Mutating a minibinder against a polymerase beta nucleotidyltransferase domain

The binder covers a surface formed by several helices, a short strand and neighbouring loops, where hydrophobic patches lie among mostly acidic side chains. This surface belongs to a polymerase beta nucleotidyltransferase domain-containing protein from Methanoregulaceae.

Target sequence: MVNEVPSSSDFRLFSKETGPSWENVRSAGEAVLCRYPQVTLAYLFGSFVTRDSFRDIDIAVLFSGKQDSCDLFDLQMGIAGEIEDQLSPRVPCDVRALNNAPVEFCFEVIRTGTVLFSRSTDQKASYEADIIRRYLDLEYLLDRVDRAYLFGVTV

Starting binder, 64 residues in three helices: MFSRRRLRLIFRRFFFLYKRASPEDREEALRQFLLQILDYYIYFSGDREIRRAAQRAYREVARQ

A model of the two together, with the target as the first chain:
């Protein structure tokens, strides 16, 4: 038996041939997420979707209602573990809540990701419209800030 | 996606608030700055261990 145990920073790189299939990820995600009534929408994003190789599976989840930040972290960890348990081979899952995420992150997920789970087509459409509007507002704000303060501040 | 613009916004808001704050309000300004920085790493760091560490730190700071 091989005694090589990767550190917590997993170095294993998967391909479409060596990792779990798209259908395995899709069905595992759906089976787990449907059991959480507070889950309204989820996306696959990141290298699993956009690249030929990946080290983990990135999942963005929108929860209904107002959720305490501690509760959201617990939900993210629990959902990730349950999905991981259904993958063959097992691949780390990283679940991030969209509820409190910066809008530019949400926009990137919508733009580049693929829907993994949607409880309601109408809720998905409303969410995506809201994010697009908020993203355009942010771009306007950031453009004004950049122009007004370009020469006065460095980080 | 790494967002230089988001980071710049976080720092500019902090400098604006901190410079104008009374001594009593400076502690809250620092706390909000820390939370925004941790949130930035939670969503924009490519390193899973850094994201996890930031999540744990955020949870601890937010309880206060």
């Amino acid at each position: 038996m091989v005694n090589e145990v990767p550190s917590s920073s997993d170095f294993r790189l998967f391909s479409k041939e060596t990792g779990p299939s798209w259908e395995n990820v899709r069905s595992a995600g759906e089976a787990v997420l449907c059991r959480y009534p507070q889950v309204t929408l989820a996306y696959l994003f990141g290298s699993f979707v956009t690249r030929d190789s990946f080290r983990d599976i990135d999942i963005a989840v929108l929860f209904s209602g107002k959720q305490d930040s501690c509760d959201l972290f617990d939900l993210q960890m629990g959902i990730a573990g349950e999905i991981e348990d259904q993958l063959s081979p097992r691949v780390p899952c990283d679940v991030r809540a969209l509820n409190n995420a910066p809008v530019e992150f949400c926009f990137e997920v919508i733009r580049t990701g693929t829907v993994l789970f949607s409880r309601s087509t109408d809720q998905k459409a409303s969410y995506e419209a809201d994010i697009i509007r908020r993203y355009l507002d942010l771009e306007y704000l950031l453009d004004r800030v950049d122009r007004a303060y370009l020469f006065g501040v460095t980080v | 996606m790494f967002s230089r613009r988001r980071l710049r916004l976080i720092f500019r808001r902090f400098f604006f608030l901190y410079k104008r704050a009374s001594p009593e309000d400076r502690e809250e300004a620092l706390r909000q700055f820390l939370l925004q920085i941790l949130d930035y790493y939670i969503y924009f760091s490519g390193d899973r261990e850094i994201r996890r560490a930031a999540q744990r730190a955020y949870r601890e700071v937010a309880r206060q």

At the outset, the binder's first helix lies along the target helix bearing Leu142, Val145 and Asp146. Its second meets target Arg96, Pro102 and Phe105, and its third reaches target Phe73 and nearby acidic residues. All structures and binding changes here come from a computer model's assessment of predicted interfaces, and none is measured. Mutations always refer to the binder, and each mutant is built on and compared with the baseline, the best design up to that point.

1. Arg12→Tyr is expected to enhance affinity. In the first helix, the arginine rests against target Val145; tyrosine keeps that contact and adds target Tyr149, while binder Leu9 gains target Leu141. An aromatic ring probably suits this hydrophobic patch better than a flexible, charged chain. The mutant becomes the baseline.

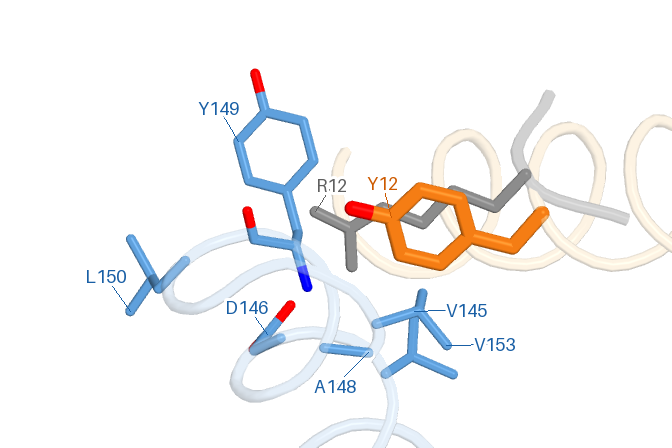
Arg12→Tyr near target Val145, Asp146 and Tyr149, with the old side chain in gray, the new one in orange and target residues in blue. Dashes in these pictures mark polar contacts in a single prediction; the discussion ignores those that don't recur across predictions.

2. Gln55→Arg is expected to reduce affinity. This third-helix position stays against target Phe73, and arginine adds a salt bridge to target Asp94 and a hydrogen bond to the Val95 backbone. However, it also comes close to the positive target Arg96, and binder Tyr58 loses target Ser69. Those costs may outweigh the gains in this pose, and the baseline stands.

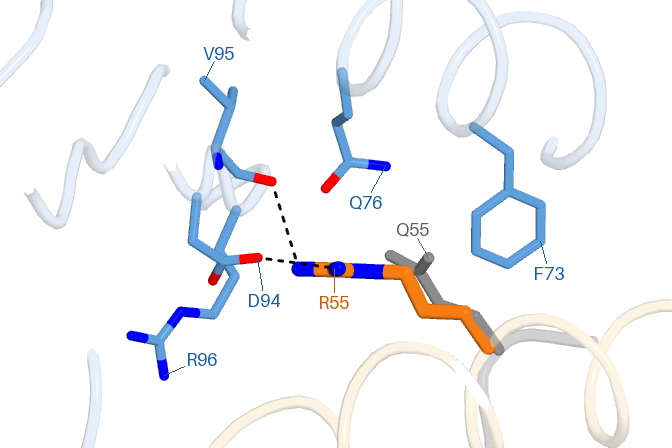
Gln55→Arg beside target Phe73, Asp94, Val95 and Arg96.

3. With Arg6→Val/Arg8→Lys/Tyr12→Phe/Arg48→Tyr, predicted affinity falls sharply. In the baseline, binder Arg6 and Arg8 pair with target Glu104 and Asp146, Tyr12 covers the hydrophobic patch, and Arg48 only grazes the target. The mutant cannot be placed reliably, so its contacts are unknown. Valine cannot form a salt bridge, which may contribute, but no mutation is tested alone. The set is dropped.

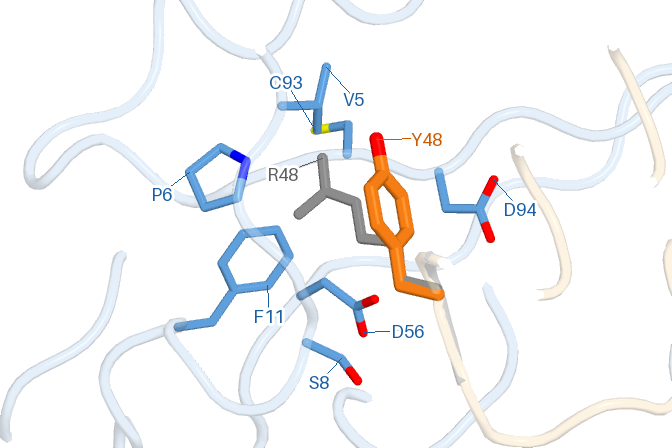
Arg48→Tyr with target Asp56, Cys93 and Asp94.

4. Ser3→His/Arg6→Leu/Tyr43→Val/Arg51→Glu is expected to reduce affinity greatly. Binder Ser3 and Arg6 originally engage target Glu104, Tyr43 nestles among target Arg96, Ala101, Pro102 and Phe105, and Arg51 pairs with target Asp94. No dependable complex emerges. Plausibly, valine is too small to replace the ring and glutamate repels Asp94. None of these mutations is kept.

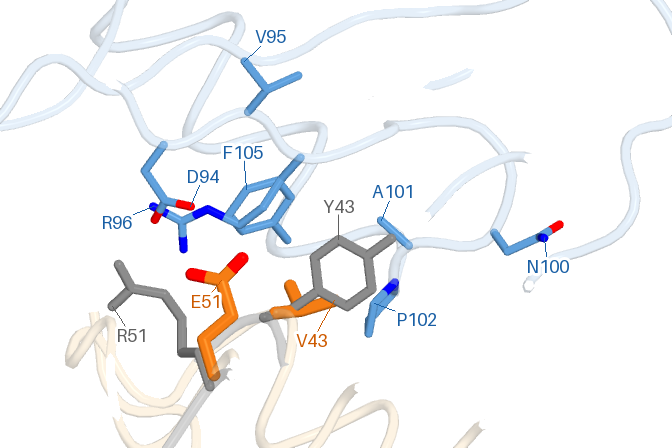
Tyr43→Val/Arg51→Glu laid onto the baseline's pose, near target Asp94, Arg96, Pro102 and Phe105.

5. For Met1→Phe/Tyr12→Arg/Gln55→Leu/Tyr58→His, the model expects reduced affinity. The binder's N-terminal residue moves from target Phe105 to Glu108, and Leu55 retains target Phe73. The restored Arg12 only brushes target Val145 and Tyr149, while His58 gives up the tyrosine's packing on target Ser69 and Phe73. Thinner hydrophobic coverage is a likely cause, consistent with the first mutant. The baseline is unchanged.

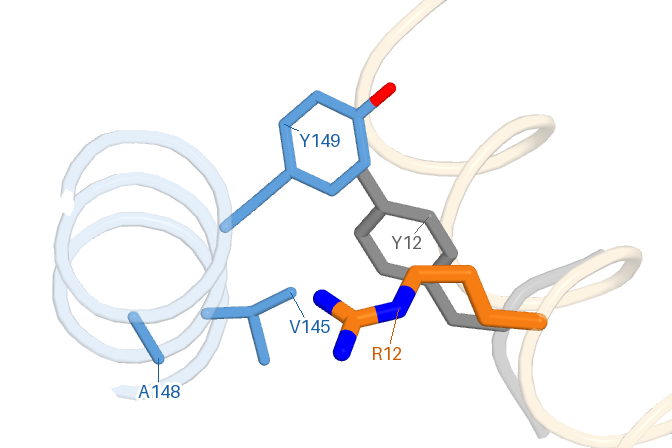
Tyr12→Arg facing target Val145, Ala148 and Tyr149.

6. Leu9→Met/Arg13→Lys/Tyr43→Arg/Gln55→Asn brings a large predicted loss of affinity. Beforehand, binder Leu9 sits on target Leu141 and Leu142, Arg13 hardly reaches Leu141, and Gln55 meets target Phe73. The mutant's placement is too uncertain to read contacts from. Replacing Tyr43 with a positive charge beside target Arg96 is one possible cause, and the set is discarded.

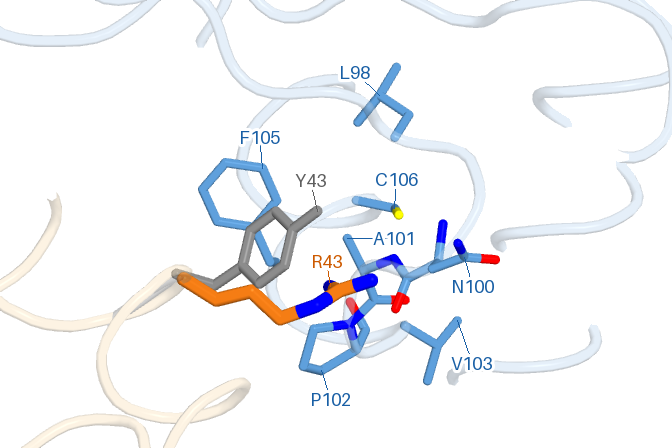
Tyr43→Arg laid onto the baseline's pose, near target Ala101, Pro102 and Phe105.

7. Tyr12→Arg/Ile42→Thr/Phe44→Tyr/Arg48→Lys is expected to weaken binding substantially. Besides undoing Tyr12 and altering the lightly engaged Arg48, it adds polarity to the second helix, where Ile42 meets target Phe73 and Phe44 meets target Pro102, Glu104 and Phe105. Disturbing several hydrophobic contacts together may be responsible, but there is no trustworthy pose to check. The baseline stays.

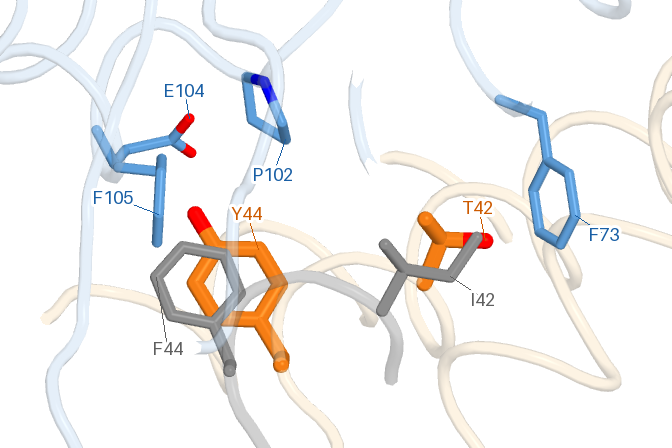
Phe44→Tyr/Ile42→Thr with target Phe73, Pro102, Glu104 and Phe105.

8. Asp39→Thr is expected to enhance affinity. The aspartate, in the second helix, makes only a glancing contact with target Asn100. Threonine settles against target Pro102, and binder Tyr43 gains packing on target Ala97. A small, neutral side chain with a methyl group probably fits the proline ring better, and removing a negative charge may help on an acidic surface. Thr39 joins Tyr12 in the baseline.

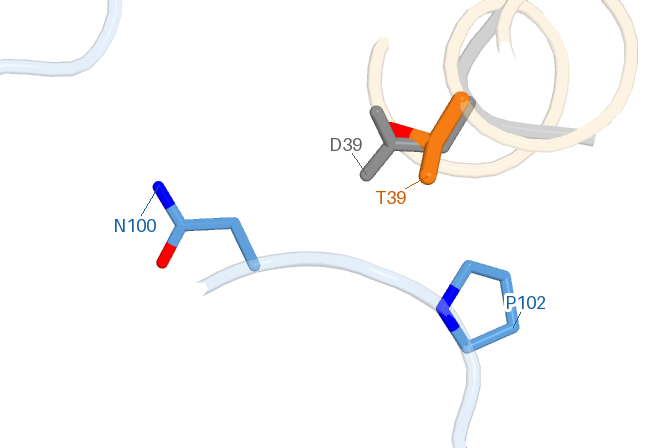
Asp39→Thr beside target Asn100 and Pro102.

9. Tyr58→Phe leaves predicted affinity essentially unchanged. Either ring lies against target Ser69 and Phe73, suggesting that the hydroxyl contributes little. Binder Tyr12 slips off target Val145 with no evident net cost. The baseline keeps Tyr58.

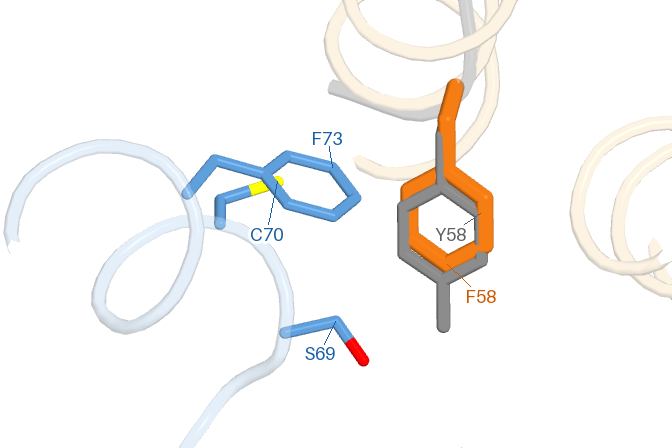
Tyr58→Phe next to target Ser69, Cys70 and Phe73.

10. Reduced affinity is expected for Arg5→Ile/Ile42→Phe/Phe44→His/Tyr58→Phe. Ile5 keeps target Leu142 but forfeits the salt bridges to Glu139 and Asp146. Phe42 adds target Arg96 to its Phe73 contact, and Phe58 packs as before. His44 hydrogen-bonds to target Glu104 but leaves Pro102, as does binder Thr39. The lost charge pairing and proline coverage may outweigh the additions, and the mutant is set aside.

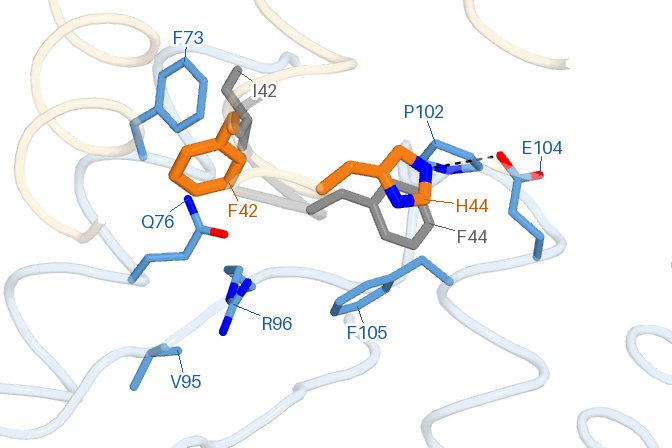
Phe44→His/Ile42→Phe among target Phe73, Arg96, Pro102, Glu104 and Phe105.

11. Arg5→Tyr/Arg8→Lys/Tyr43→Phe/Arg52→Leu is expected to reduce affinity steeply. Tyr5 replaces the arginine's salt bridges with packing and a hydrogen bond at target Asp146. Lys8 still pairs with Asp146 but loses target Tyr149, and position 52 remains marginal. Phe43 keeps most of its packing, yet the hydrogen bonds to target Arg96 and the Ala97 backbone disappear. The binder shifts, pulling Ile42 and Tyr58 off target Phe73. The Tyr43 hydroxyl may help fix the pose, though its effect is not isolated. The baseline holds.

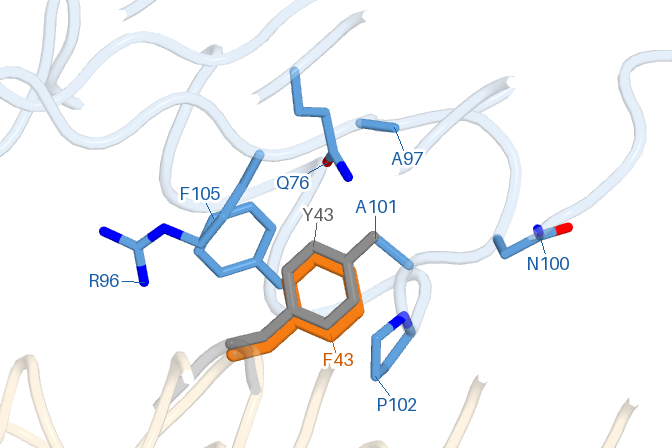
Tyr43→Phe surrounded by target Arg96, Ala97, Ala101, Pro102 and Phe105.

12. Phe11→Asp lowers predicted affinity. This first-helix phenylalanine has no consistent target contact, and aspartate only skims target Tyr149. Binder Tyr12 loses target Val145, but that also happens harmlessly in mutant 9, so the contacts do not explain the result. Aspartate might destabilize the helix or be repelled by the acidic surface. Phe11 is retained.

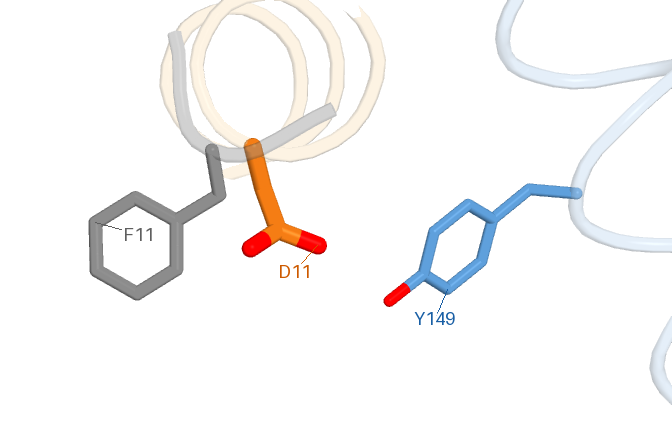
Phe11→Asp near target Tyr149.

13. Ser3→Asn/Phe16→Arg/Gln55→Arg/Tyr58→Phe is expected to enhance affinity. Position 3 remains at the fringe of target Glu104. Arg16 hydrogen-bonds to the backbone of target Val155, where phenylalanine had no stable contact, and binder Tyr12 now packs on that valine. Phe58 adds target Cys70, whose backbone accepts a hydrogen bond from binder Arg59. Arg55 stays on target Phe73 and hydrogen-bonds to Gln76 and the Val95 backbone, without the close approach to Arg96 seen in mutant 2. Its value therefore seems to depend on context. No single mutation can be credited, and all four enter the baseline.

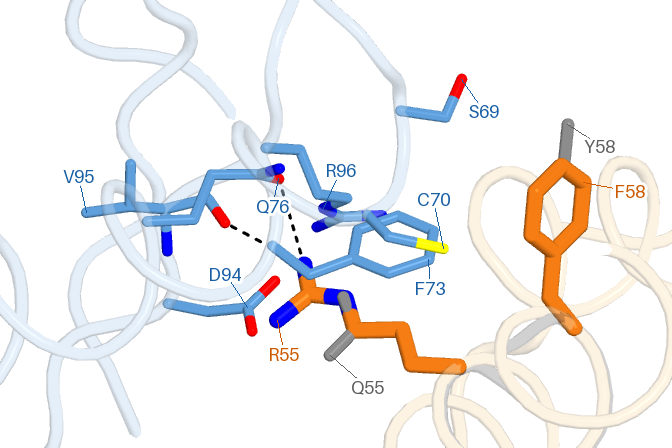
Gln55→Arg/Tyr58→Phe with target Ser69, Cys70, Phe73, Gln76 and Val95.

14. A large drop in affinity is predicted for Arg6→Ile/Phe44→Thr/Arg48→Gln/Arg59→Gln. The replacements at 6, 48 and 59 find packing partners but surrender salt bridges to target Glu104, Glu84 and Asp74, respectively. Thr44 no longer reaches target Pro102 or Phe105, and binder Arg55 loses its hydrogen bonds. The new packing apparently cannot offset the missing charges and ring, so the baseline remains.

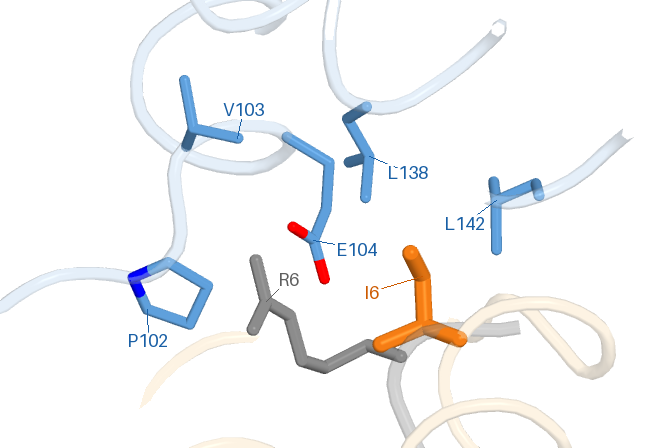
Arg6→Ile near target Glu104, Leu138 and Leu142.

15. Arg59→Trp is expected to reduce affinity. In the third helix, tryptophan covers target Cys70 and Phe73 but loses the salt bridge to Asp74 and the hydrogen bond to the Cys70 backbone. Salt bridges rearrange elsewhere, and binder Ile42 leaves Phe73. This single mutation suggests that arginine's polar interactions are worth more here than a larger ring. Arg59 stays.

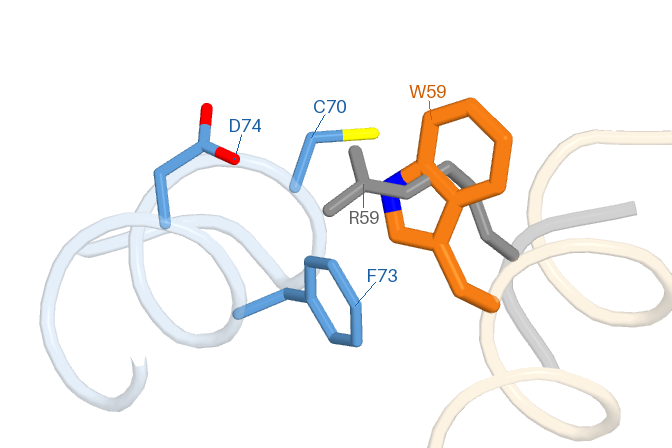
Arg59→Trp against target Cys70, Phe73 and Asp74.

16. Leu9→Thr/Phe44→Tyr/Phe58→Val/Arg59→Val is expected to cut affinity severely. Thr9 and Val58 lose most of their predecessors' packing, on target Leu141 and Leu142 and around target Phe73, respectively. Tyr44 trades packing on target Phe105 for a hydrogen bond to its backbone. Val59 contacts target Ser69, Cys70 and Phe73 but cannot pair with Asp74. Smaller side chains and the lost salt bridge probably both contribute, and the mutant is not adopted.

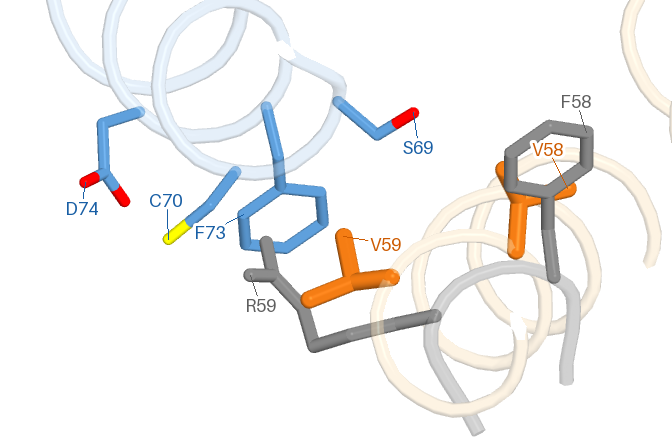
Arg59→Val/Phe58→Val facing target Ser69, Cys70, Phe73 and Asp74.

The best design overall is mutant 13, which differs from the start by Ser3→Asn/Arg12→Tyr/Phe16→Arg/Asp39→Thr/Gln55→Arg/Tyr58→Phe. Its interface is modelled with confidence, and its predicted affinity is far higher than the starting binder's.

Final sequence: MFNRRRLRLIFYRFFRLYKRASPEDREEALRQFLLQILTYYIYFSGDREIRRAARRAFREVARQ

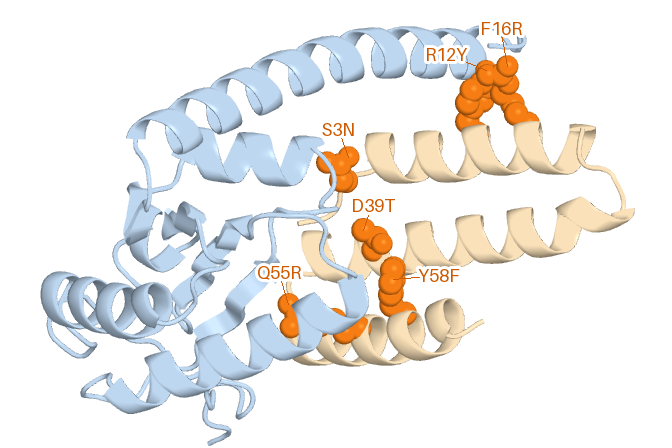
The whole final complex, with the target in pale blue, the binder in pale orange and side chains that differ from the start as orange spheres.

Against this target, the predictions favor well-covered hydrophobic patches bordered by arginines. In the binder's first helix, that means Leu9 on target Leu141 and Leu142, and Tyr12 near target Val145. In the second, Thr39 and Phe44 cover target Pro102, Ile42 meets target Phe73, and Tyr43 supplies both a ring and a hydrogen bond to the target Ala97 backbone. In the third, either phenylalanine or tyrosine serves at 58.

Around these, binder Arg5 and Arg8 pair with target Asp146, while Arg6, Arg48, Arg51 and Arg59 pair with target Glu104, Glu84, Asp94 and Asp74, respectively. Arg16 and Arg55 add hydrogen bonds to the target backbone, but are favored only as part of a combination. Single mutations support Tyr12, Thr39 and Arg59; most other preferences are inferred from grouped changes. The predictions argue against shrinking the hydrophobic anchors, replacing Tyr43, placing aspartate at 11 or 39, and trading salt-bridging arginines for extra packing.